# Editing a nanobody against YoeB

The starting design is a nanobody that sits against helices and a strand of endoribonuclease YoeB from Veillonellaceae, mainly through its CDR3 loop. Every structure and binding effect described here is computed, not measured.

Target sequence: MYKIEYTREFQKDYMKLKQYPSMVRKLKKLINGLYENPFYHAEKLEPKWKNRYSLRINIQHRLVYNVNIDEQKIKLLSCWTHYE

Starting binder: EVQLVESGGGVVQPGGSLRLSCAASGFTLSDSRMYWYRQAAGIERELIASISLSGSTSYVKSVKGRFTISRDNSENTMYLQMNSLRAEDTGLYYCAKREIEIGARPGSEVTSYLYWGQGTLVTVSS

The two are predicted to dock like this:
Amino acid sequence: MYKIEYTREFQKDYMKLKQYPSMVRKLKKLINGLYENPFYHAEKLEPKWKNRYSLRINIQHRLVYNVNIDEQKIKLLSCWTHYE
Amino acid sequence: EVQLVESGGGVVQPGGSLRLSCAASGFTLSDSRMYWYRQAAGIERELIASISLSGSTSYVKSVKGRFTISRDNSENTMYLQMNSLRAEDTGLYYCAKREIEIGARPGSEVTSYLYWGQGTLVTVSS
């Protein structure tokens, strides 16, 4: 079973997202799914050697994460899309 | 608010059957892996069965072939069909879901824990 970690950038994103209950519910659903299969319905991001993936939270925001198969670790990188 | 309410427990003779229910509210049942645990007096709670988000089932050896976990997504309810009951199946039966927590504690790891229902008592006695 994968160990799921997160970056400080993800934590800052989450503090913004936390204000929106529907997005929190969707994010928790997505994270629960990562324990089952981190690749299911995920878009693999360029460059592919970095093993980064995304899942859509809503029309504006994505959960972005890294998968390390050898260590069985997932690192949550961001969940708030910046448009500035 | 998340709630899990078990029902269907009772007293039954060895070899008998019972069907337990776990009614969920505050979340969609298929969005999380769901579990059945049981606890006999003086023993830690033990996992007995689980059902994945996609519906794949898993059982411990002691109940495999006798117990069946299922769910009804339209009723947001999980079930445990228990057949060929034995005295050692006596205990308090709980349903549970994985709950996750982000940013609540020092460190950089997603904290996960099980959220429990109240339990329903099953007594198998002659």

Numbering runs sequentially along each chain, with no antibody scheme. Binder S108 and V110 pair backbones with target Y6 and I4, while binder I100 and I102 rest against the helices. Binder D31, R33 and E99 form salt bridges with target K29, E36 and K28, respectively.

Each mutant is made from the best design so far, called the reference, and compared with it.

## 1. D31E and I102V

Does D31E with I102V favour binding or disfavour it? Neither, the prediction suggests, so the reference stays. Binder E31 still touches target K29 but loses the salt bridge. The smaller V102 keeps target Y6 and Y14 while letting go of F10.

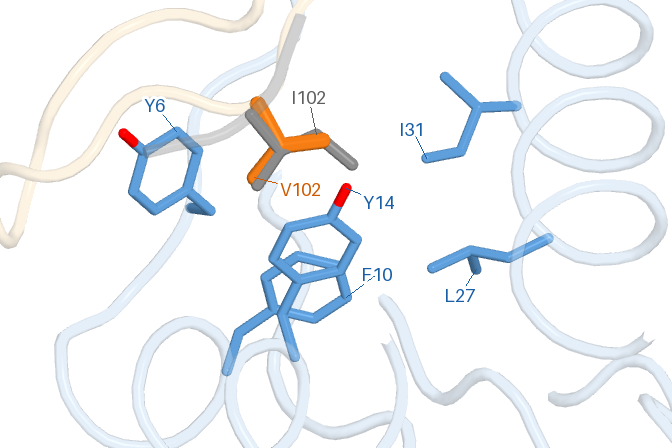
I102V, with the old side chain gray, the new one orange, and target Y6, F10, Y14, L27 and I31 blue. In every panel, a dashed line is a polar contact in that particular model; the text follows the consensus of the predictions, so the two can differ.

## 2. E99Y and G103I

Following E99Y and G103I, how does the binder compare with the reference? It is predicted to bind far worse, and cannot be placed reliably. Tyrosine removes the charge that paired with target K28, and isoleucine may restrict the backbone where glycine hydrogen-bonded to target Y6.

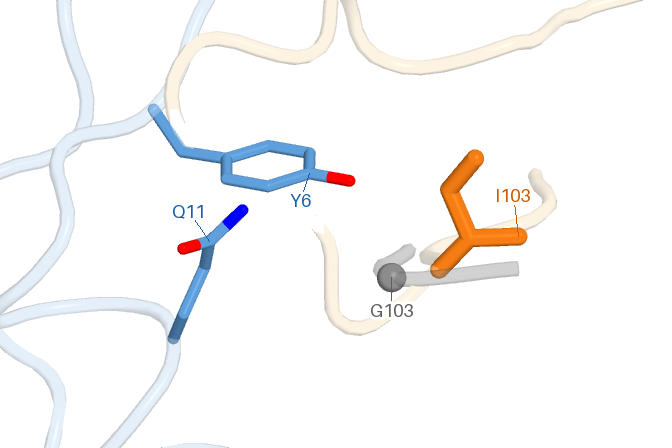
G103I beside target Y6 and Q11.

## 3. I100V and S112T

How would binding shift with I100V and S112T? It is predicted to strengthen, and this mutant becomes the reference. Binder V100 keeps the backbone hydrogen bond to target K28 and lies against I31 and N32. Binder T112 settles on target Y35, which serine only grazed, perhaps thanks to its extra methyl group. Binder R98 and V110 also gain hydrogen bonds to target N32 and Y35, respectively.

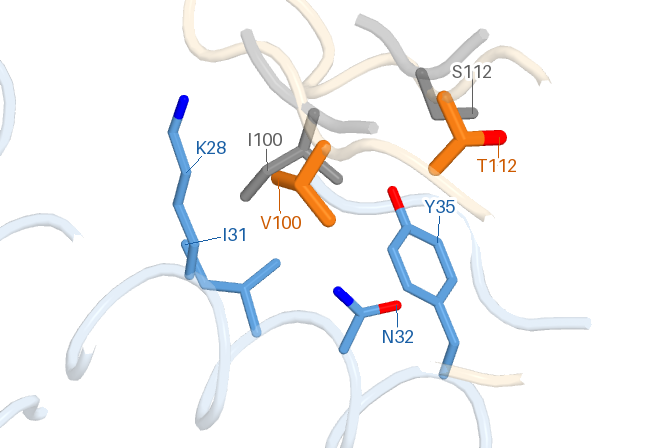
I100V and S112T with target K28, I31, N32 and Y35.

## 4. D31Y and I102H

Do D31Y and I102H favour binding or disfavour it? They strongly disfavour it in the prediction, leaving the binder's placement uncertain. Tyrosine cannot form the salt bridge to target K29, and polar histidine probably suits the hydrophobic patch of target Y6, Y14 and I31 poorly.

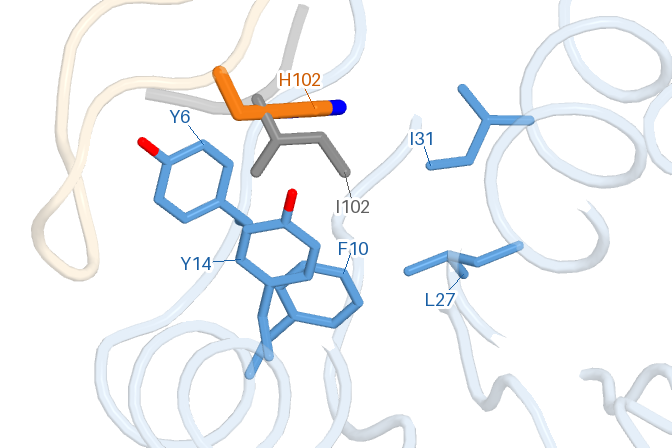
I102H, laid onto the earlier design's pose, near target Y6, Y14 and I31.

## 5. E109V and V110M

After E109V and V110M, how does the binder compare? Its modelled binding is far worse. Binder position 109 loses target K3, while M110 keeps the pairing with target I4 but not the hydrogen bond to Y35. Binder V100 and I102 lose contacts too, suggesting a wider shift of the loop.

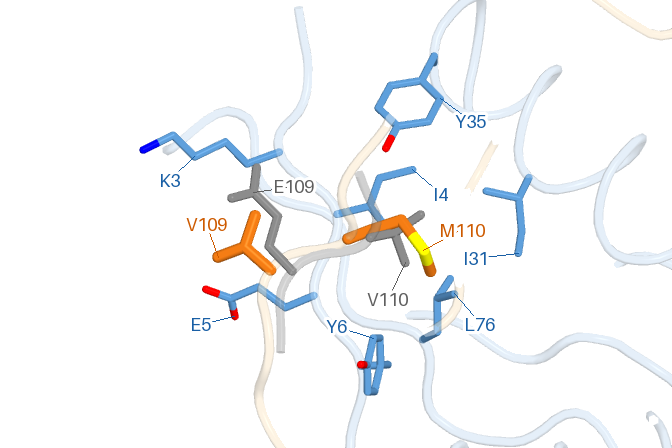
V110M and E109V near target K3, I4, Y6 and Y35.

## 6. L53S and G107F

How would binding shift if the binder took on L53S and G107F? It would be expected to weaken. The small serine gives up leucine's packing against target N32 and E36. Binder F107 loses the backbone pairing with target Y6, possibly because that geometry relies on glycine's flexibility.

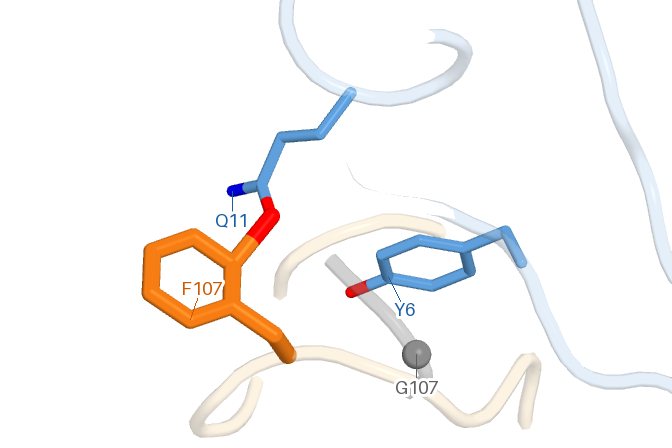
G107F near target Y6 and Q11, with the old binder laid onto the new pose.

## 7. G103I and V110L

Is binding favoured or disfavoured by G103I and V110L? The prediction is heavily against them. Binder I103 keeps its backbone bond to target Y6. Binder L110 reaches target I31 but loses the bond to Y35, and binder I102 leaves I31. These modest changes do not readily explain so large a drop.

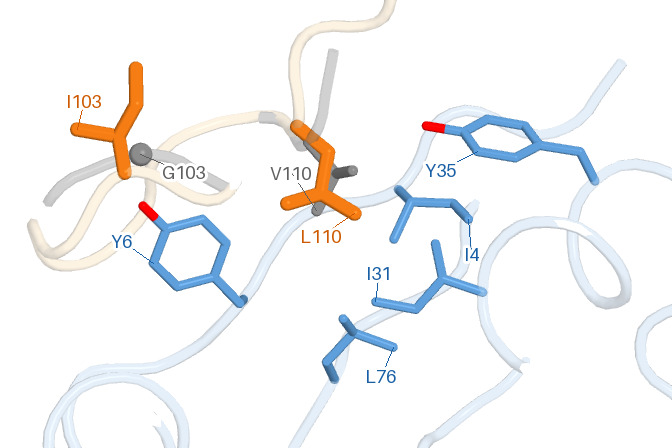
V110L and G103I with target I4, Y6, I31 and Y35.

## 8. L53K and R98I

Following L53K and R98I, how does the binder fare? Far worse, by prediction, with no dependable pose. Isoleucine cannot reproduce arginine's hydrogen bonds to target N32 or its salt bridge with E36, and lysine puts a charge where leucine packed against those same residues.

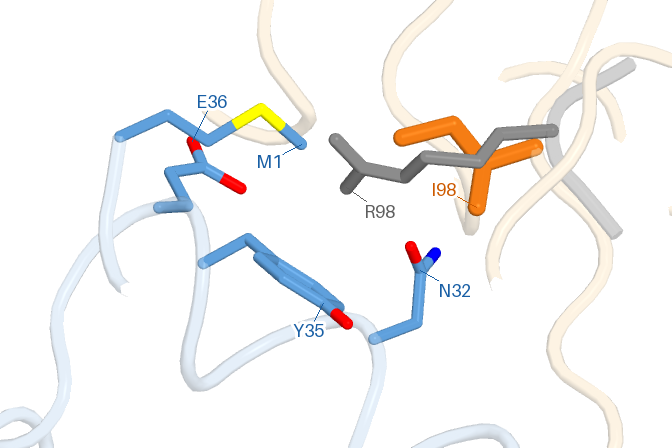
R98I beside target M1, N32, Y35 and E36.

## 9. P106H and V110N

What would P106H and V110N do to binding? They are predicted to weaken it sharply. Binder H106 loses proline's contact with target R8 and Q11. Binder N110 loses the pairing with target I4 and the packing on Y6, plausibly because a polar amide fits this hydrophobic spot badly.

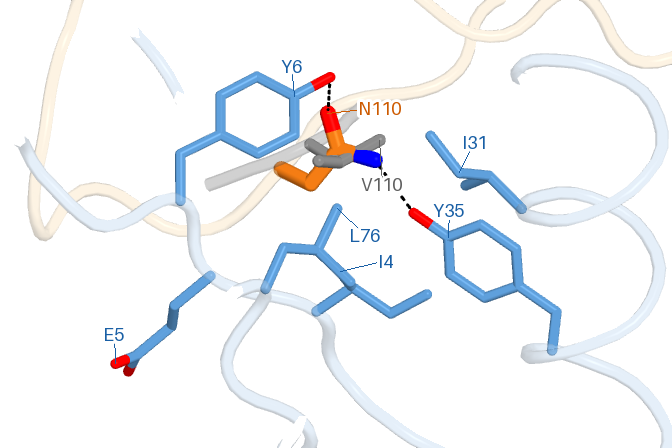
V110N near target I4, Y6 and Y35.

## 10. D31R and A104H

Do D31R and A104H help or hinder binding? They greatly hinder it in the model. Binder R31 brings a positive charge beside target K29, replacing a salt bridge with likely repulsion. Binder H104 also loses alanine's backbone hydrogen bond to target Q11.

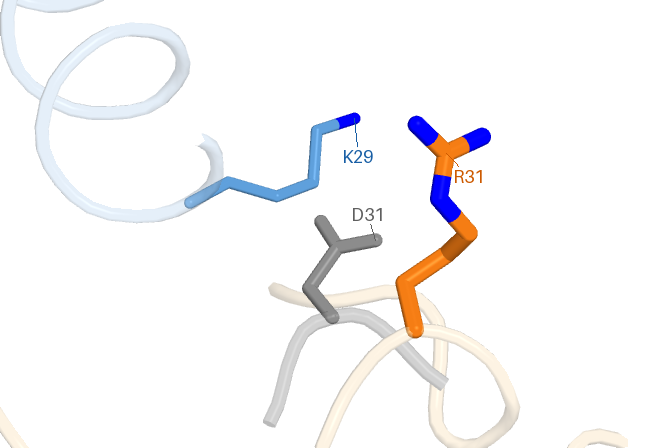
D31R beside target K29.

## 11. R33N and S108R

With R33N and S108R, how does the binder compare? It is predicted to bind comparably, so neither edit is kept. Binder N33 trades the salt bridge with target E36 for a hydrogen bond to the N32 backbone. Binder R108 stays paired with target Y6 and extends over T7 and the like-charged R8. Gains and losses may cancel.

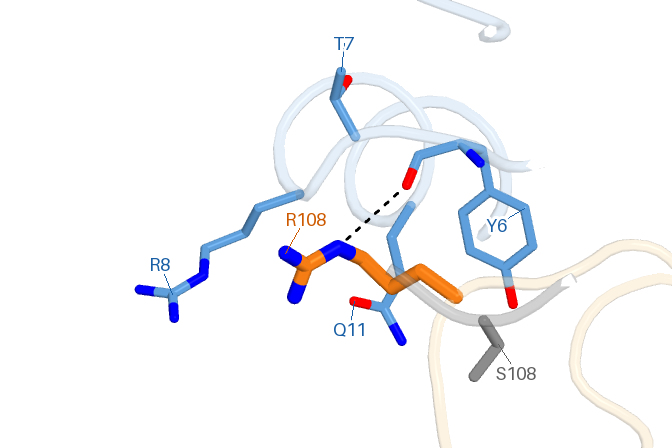
S108R with target Y6, T7, R8 and Q11.

## 12. R98F and T111Y

How would binding shift with R98F and T111Y? It is expected to strengthen, and both edits enter the reference. Binder F98 swaps arginine's polar bonds for packing against target M1, N32 and Y35, a surface that seems to suit a ring. Binder Y111 makes no lasting contact, though it could act indirectly.

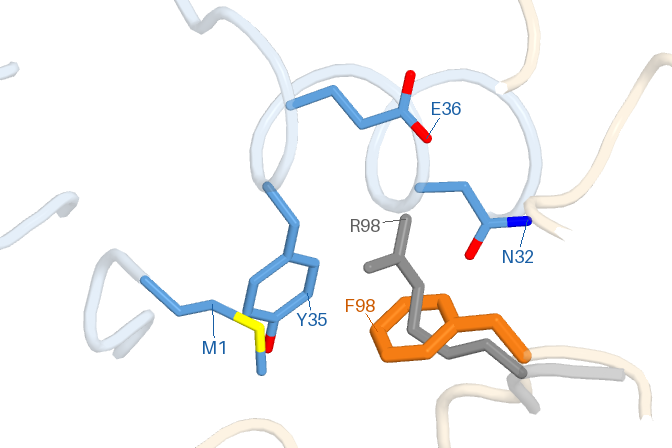
R98F beside target M1, N32, Y35 and E36.

## 13. S32T and I102D

Do S32T and I102D favour binding or disfavour it? They are computed to disfavour it severely, and no trustworthy pose emerges. Binder S32 only brushed the target, whereas I102 sat against target Y14, L27 and I31. Burying aspartate's charge there is probably costly.

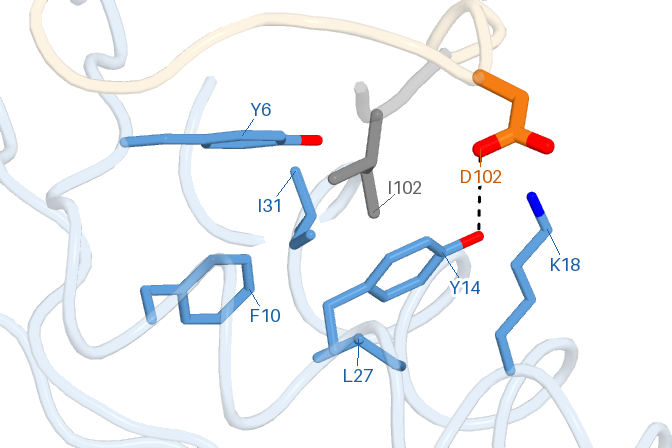
I102D near target Y14, K18, L27 and I31.

## 14. S52K and E109F

Following S52K and E109F, how does the binder compare? Predicted binding is similar, and the reference stands. Binder K52 reaches target E36. Binder F109 gives up the salt bridge with target K3 but rests on E5 without glutamate's like charge, perhaps an even trade.

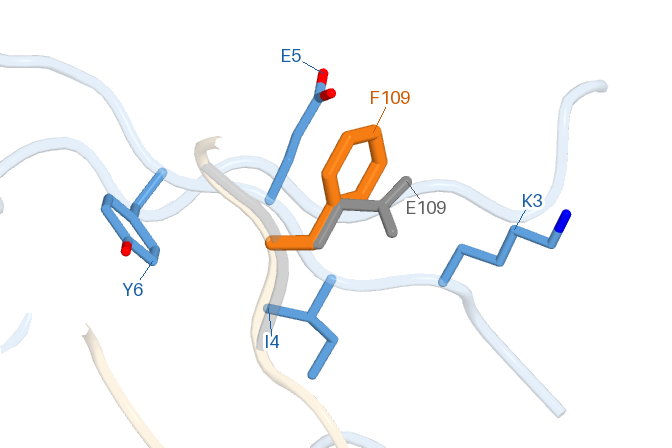
E109F along target K3, I4, E5 and Y6.

## 15. S52T and I102L

How would binding respond to S52T and I102L? It is predicted to weaken. Binder T52 gains packing on target E36, and binder L102 touches target Y14, L27 and I31 as isoleucine did. The contacts leave the decline unexplained.

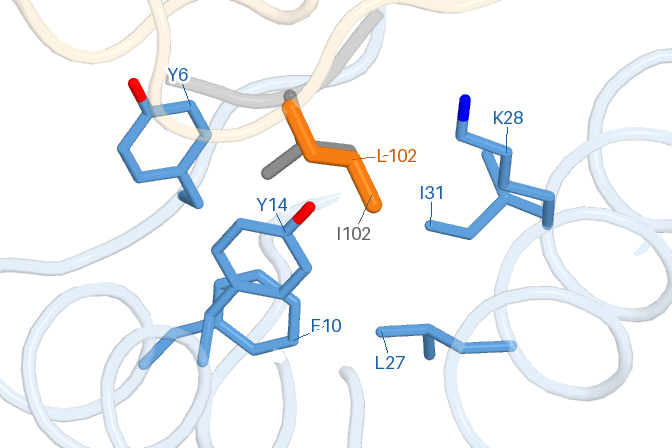
I102L near target Y14, L27 and I31.

## 16. F98R and S108F

Does F98R with S108F favour binding or disfavour it? Neither, according to the model, so the reference is unchanged. Binder R98 recovers its polar bonds to target N32 and E36 but leaves M1. Binder F108 spreads across target Y6, T7, R8 and Q11, while binder G103 loses its bond to Y6.

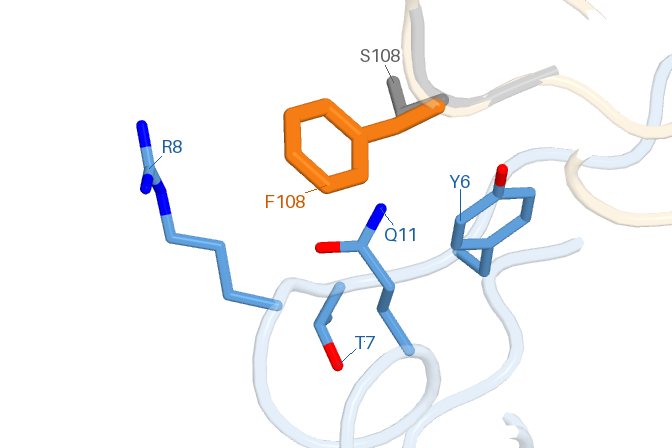
S108F with target Y6, T7, R8 and Q11.

## 17. S108V and E109D

After S108V and E109D, how does the binder measure up? It is expected to bind worse. Binder V108 keeps the backbone pairing with target Y6, and binder D109 the salt bridge with target K3, but each loses its packing there. A negative charge also remains near target E5.

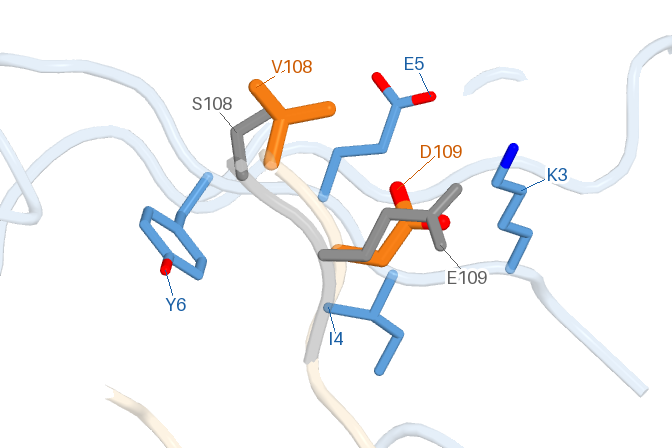
E109D and S108V along target K3, I4, E5 and Y6.

## 18. I102L and S108G

How would binding shift with I102L and S108G? The model has it weakening. Binder L102 holds target Y14 but loses L27 and I31. Binder G108 still pairs with target Y6, yet has no side chain to lay against it and may loosen the loop.

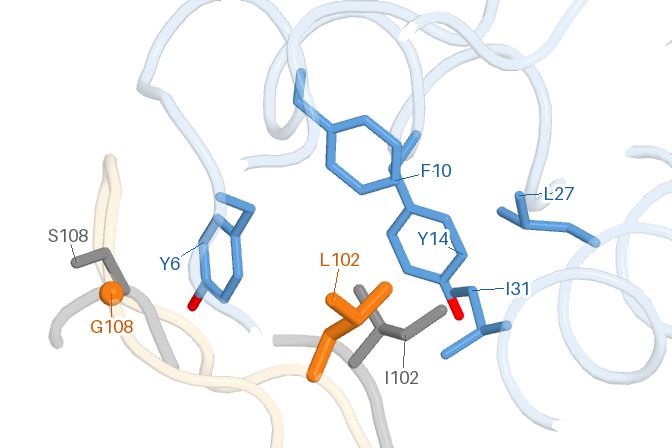
I102L and S108G near target Y6, Y14, L27 and I31.

## 19. S108R and E109R

Do S108R and E109R favour binding or disfavour it? They are predicted to favour it, and both are kept. Binder R108 retains target Y6 and reaches Q11 and R8, despite the latter's like charge. Binder R109 leaves target K3 for E5, where a positive side chain plausibly fits better than glutamate, although no salt bridge appears.

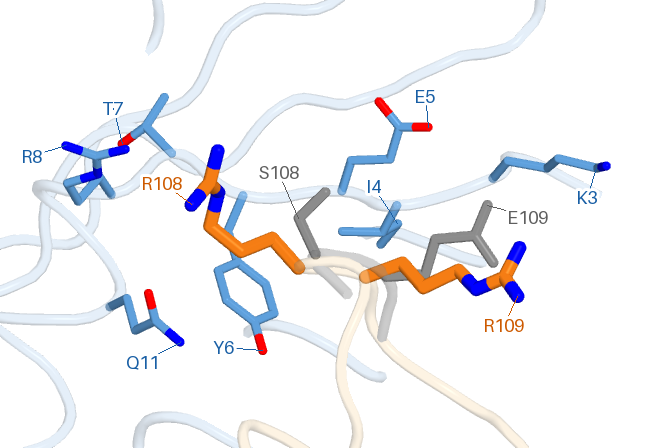
S108R and E109R with target K3, E5, Y6, R8 and Q11.

## The resulting design

The best design is mutant 19, carrying R98F, I100V, S108R, E109R, T111Y and S112T. It is predicted to bind far better than the start, with a confidently modelled interface.

Final binder: EVQLVESGGGVVQPGGSLRLSCAASGFTLSDSRMYWYRQAAGIERELIASISLSGSTSYVKSVKGRFTISRDNSENTMYLQMNSLRAEDTGLYYCAKFEVEIGARPGRRVYTYLYWGQGTLVTVSS

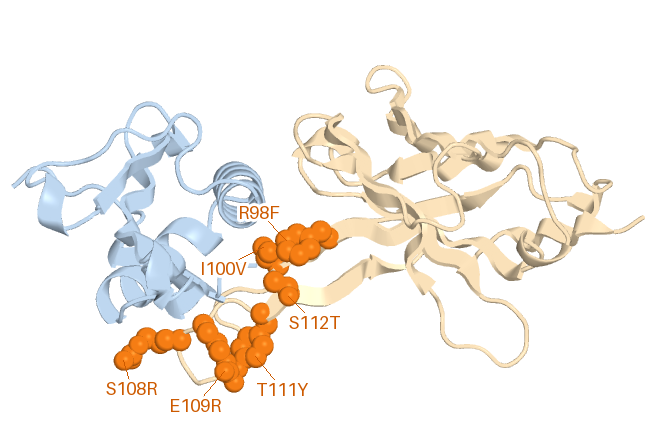
The final complex, with the target pale blue, the binder pale orange and side chains that differ from the start as orange spheres.

## What does this target want from a binder?

Because the edits come in pairs, preferences at single positions are inferences. The predictions favour a CDR3 whose positions 108 and 110 pair backbones with target Y6 and I4. Valine suits 110, while 108 accepts large side chains and does best as arginine alongside binder R109.

Against the target's helices, they favour isoleucine at binder 102, valine at 100 together with threonine at 112, and phenylalanine or arginine at 98. Around these, the best design keeps acidic D31 and E99 facing target K29 and K28, and its R33 and L53 beside target E36.

The predictions argue against polar residues or even leucine at binder 102, larger or polar residues at 110, and a positive charge facing target K29. They also discourage bulky replacements for binder G103 and G107, where the loop runs close to target Y6.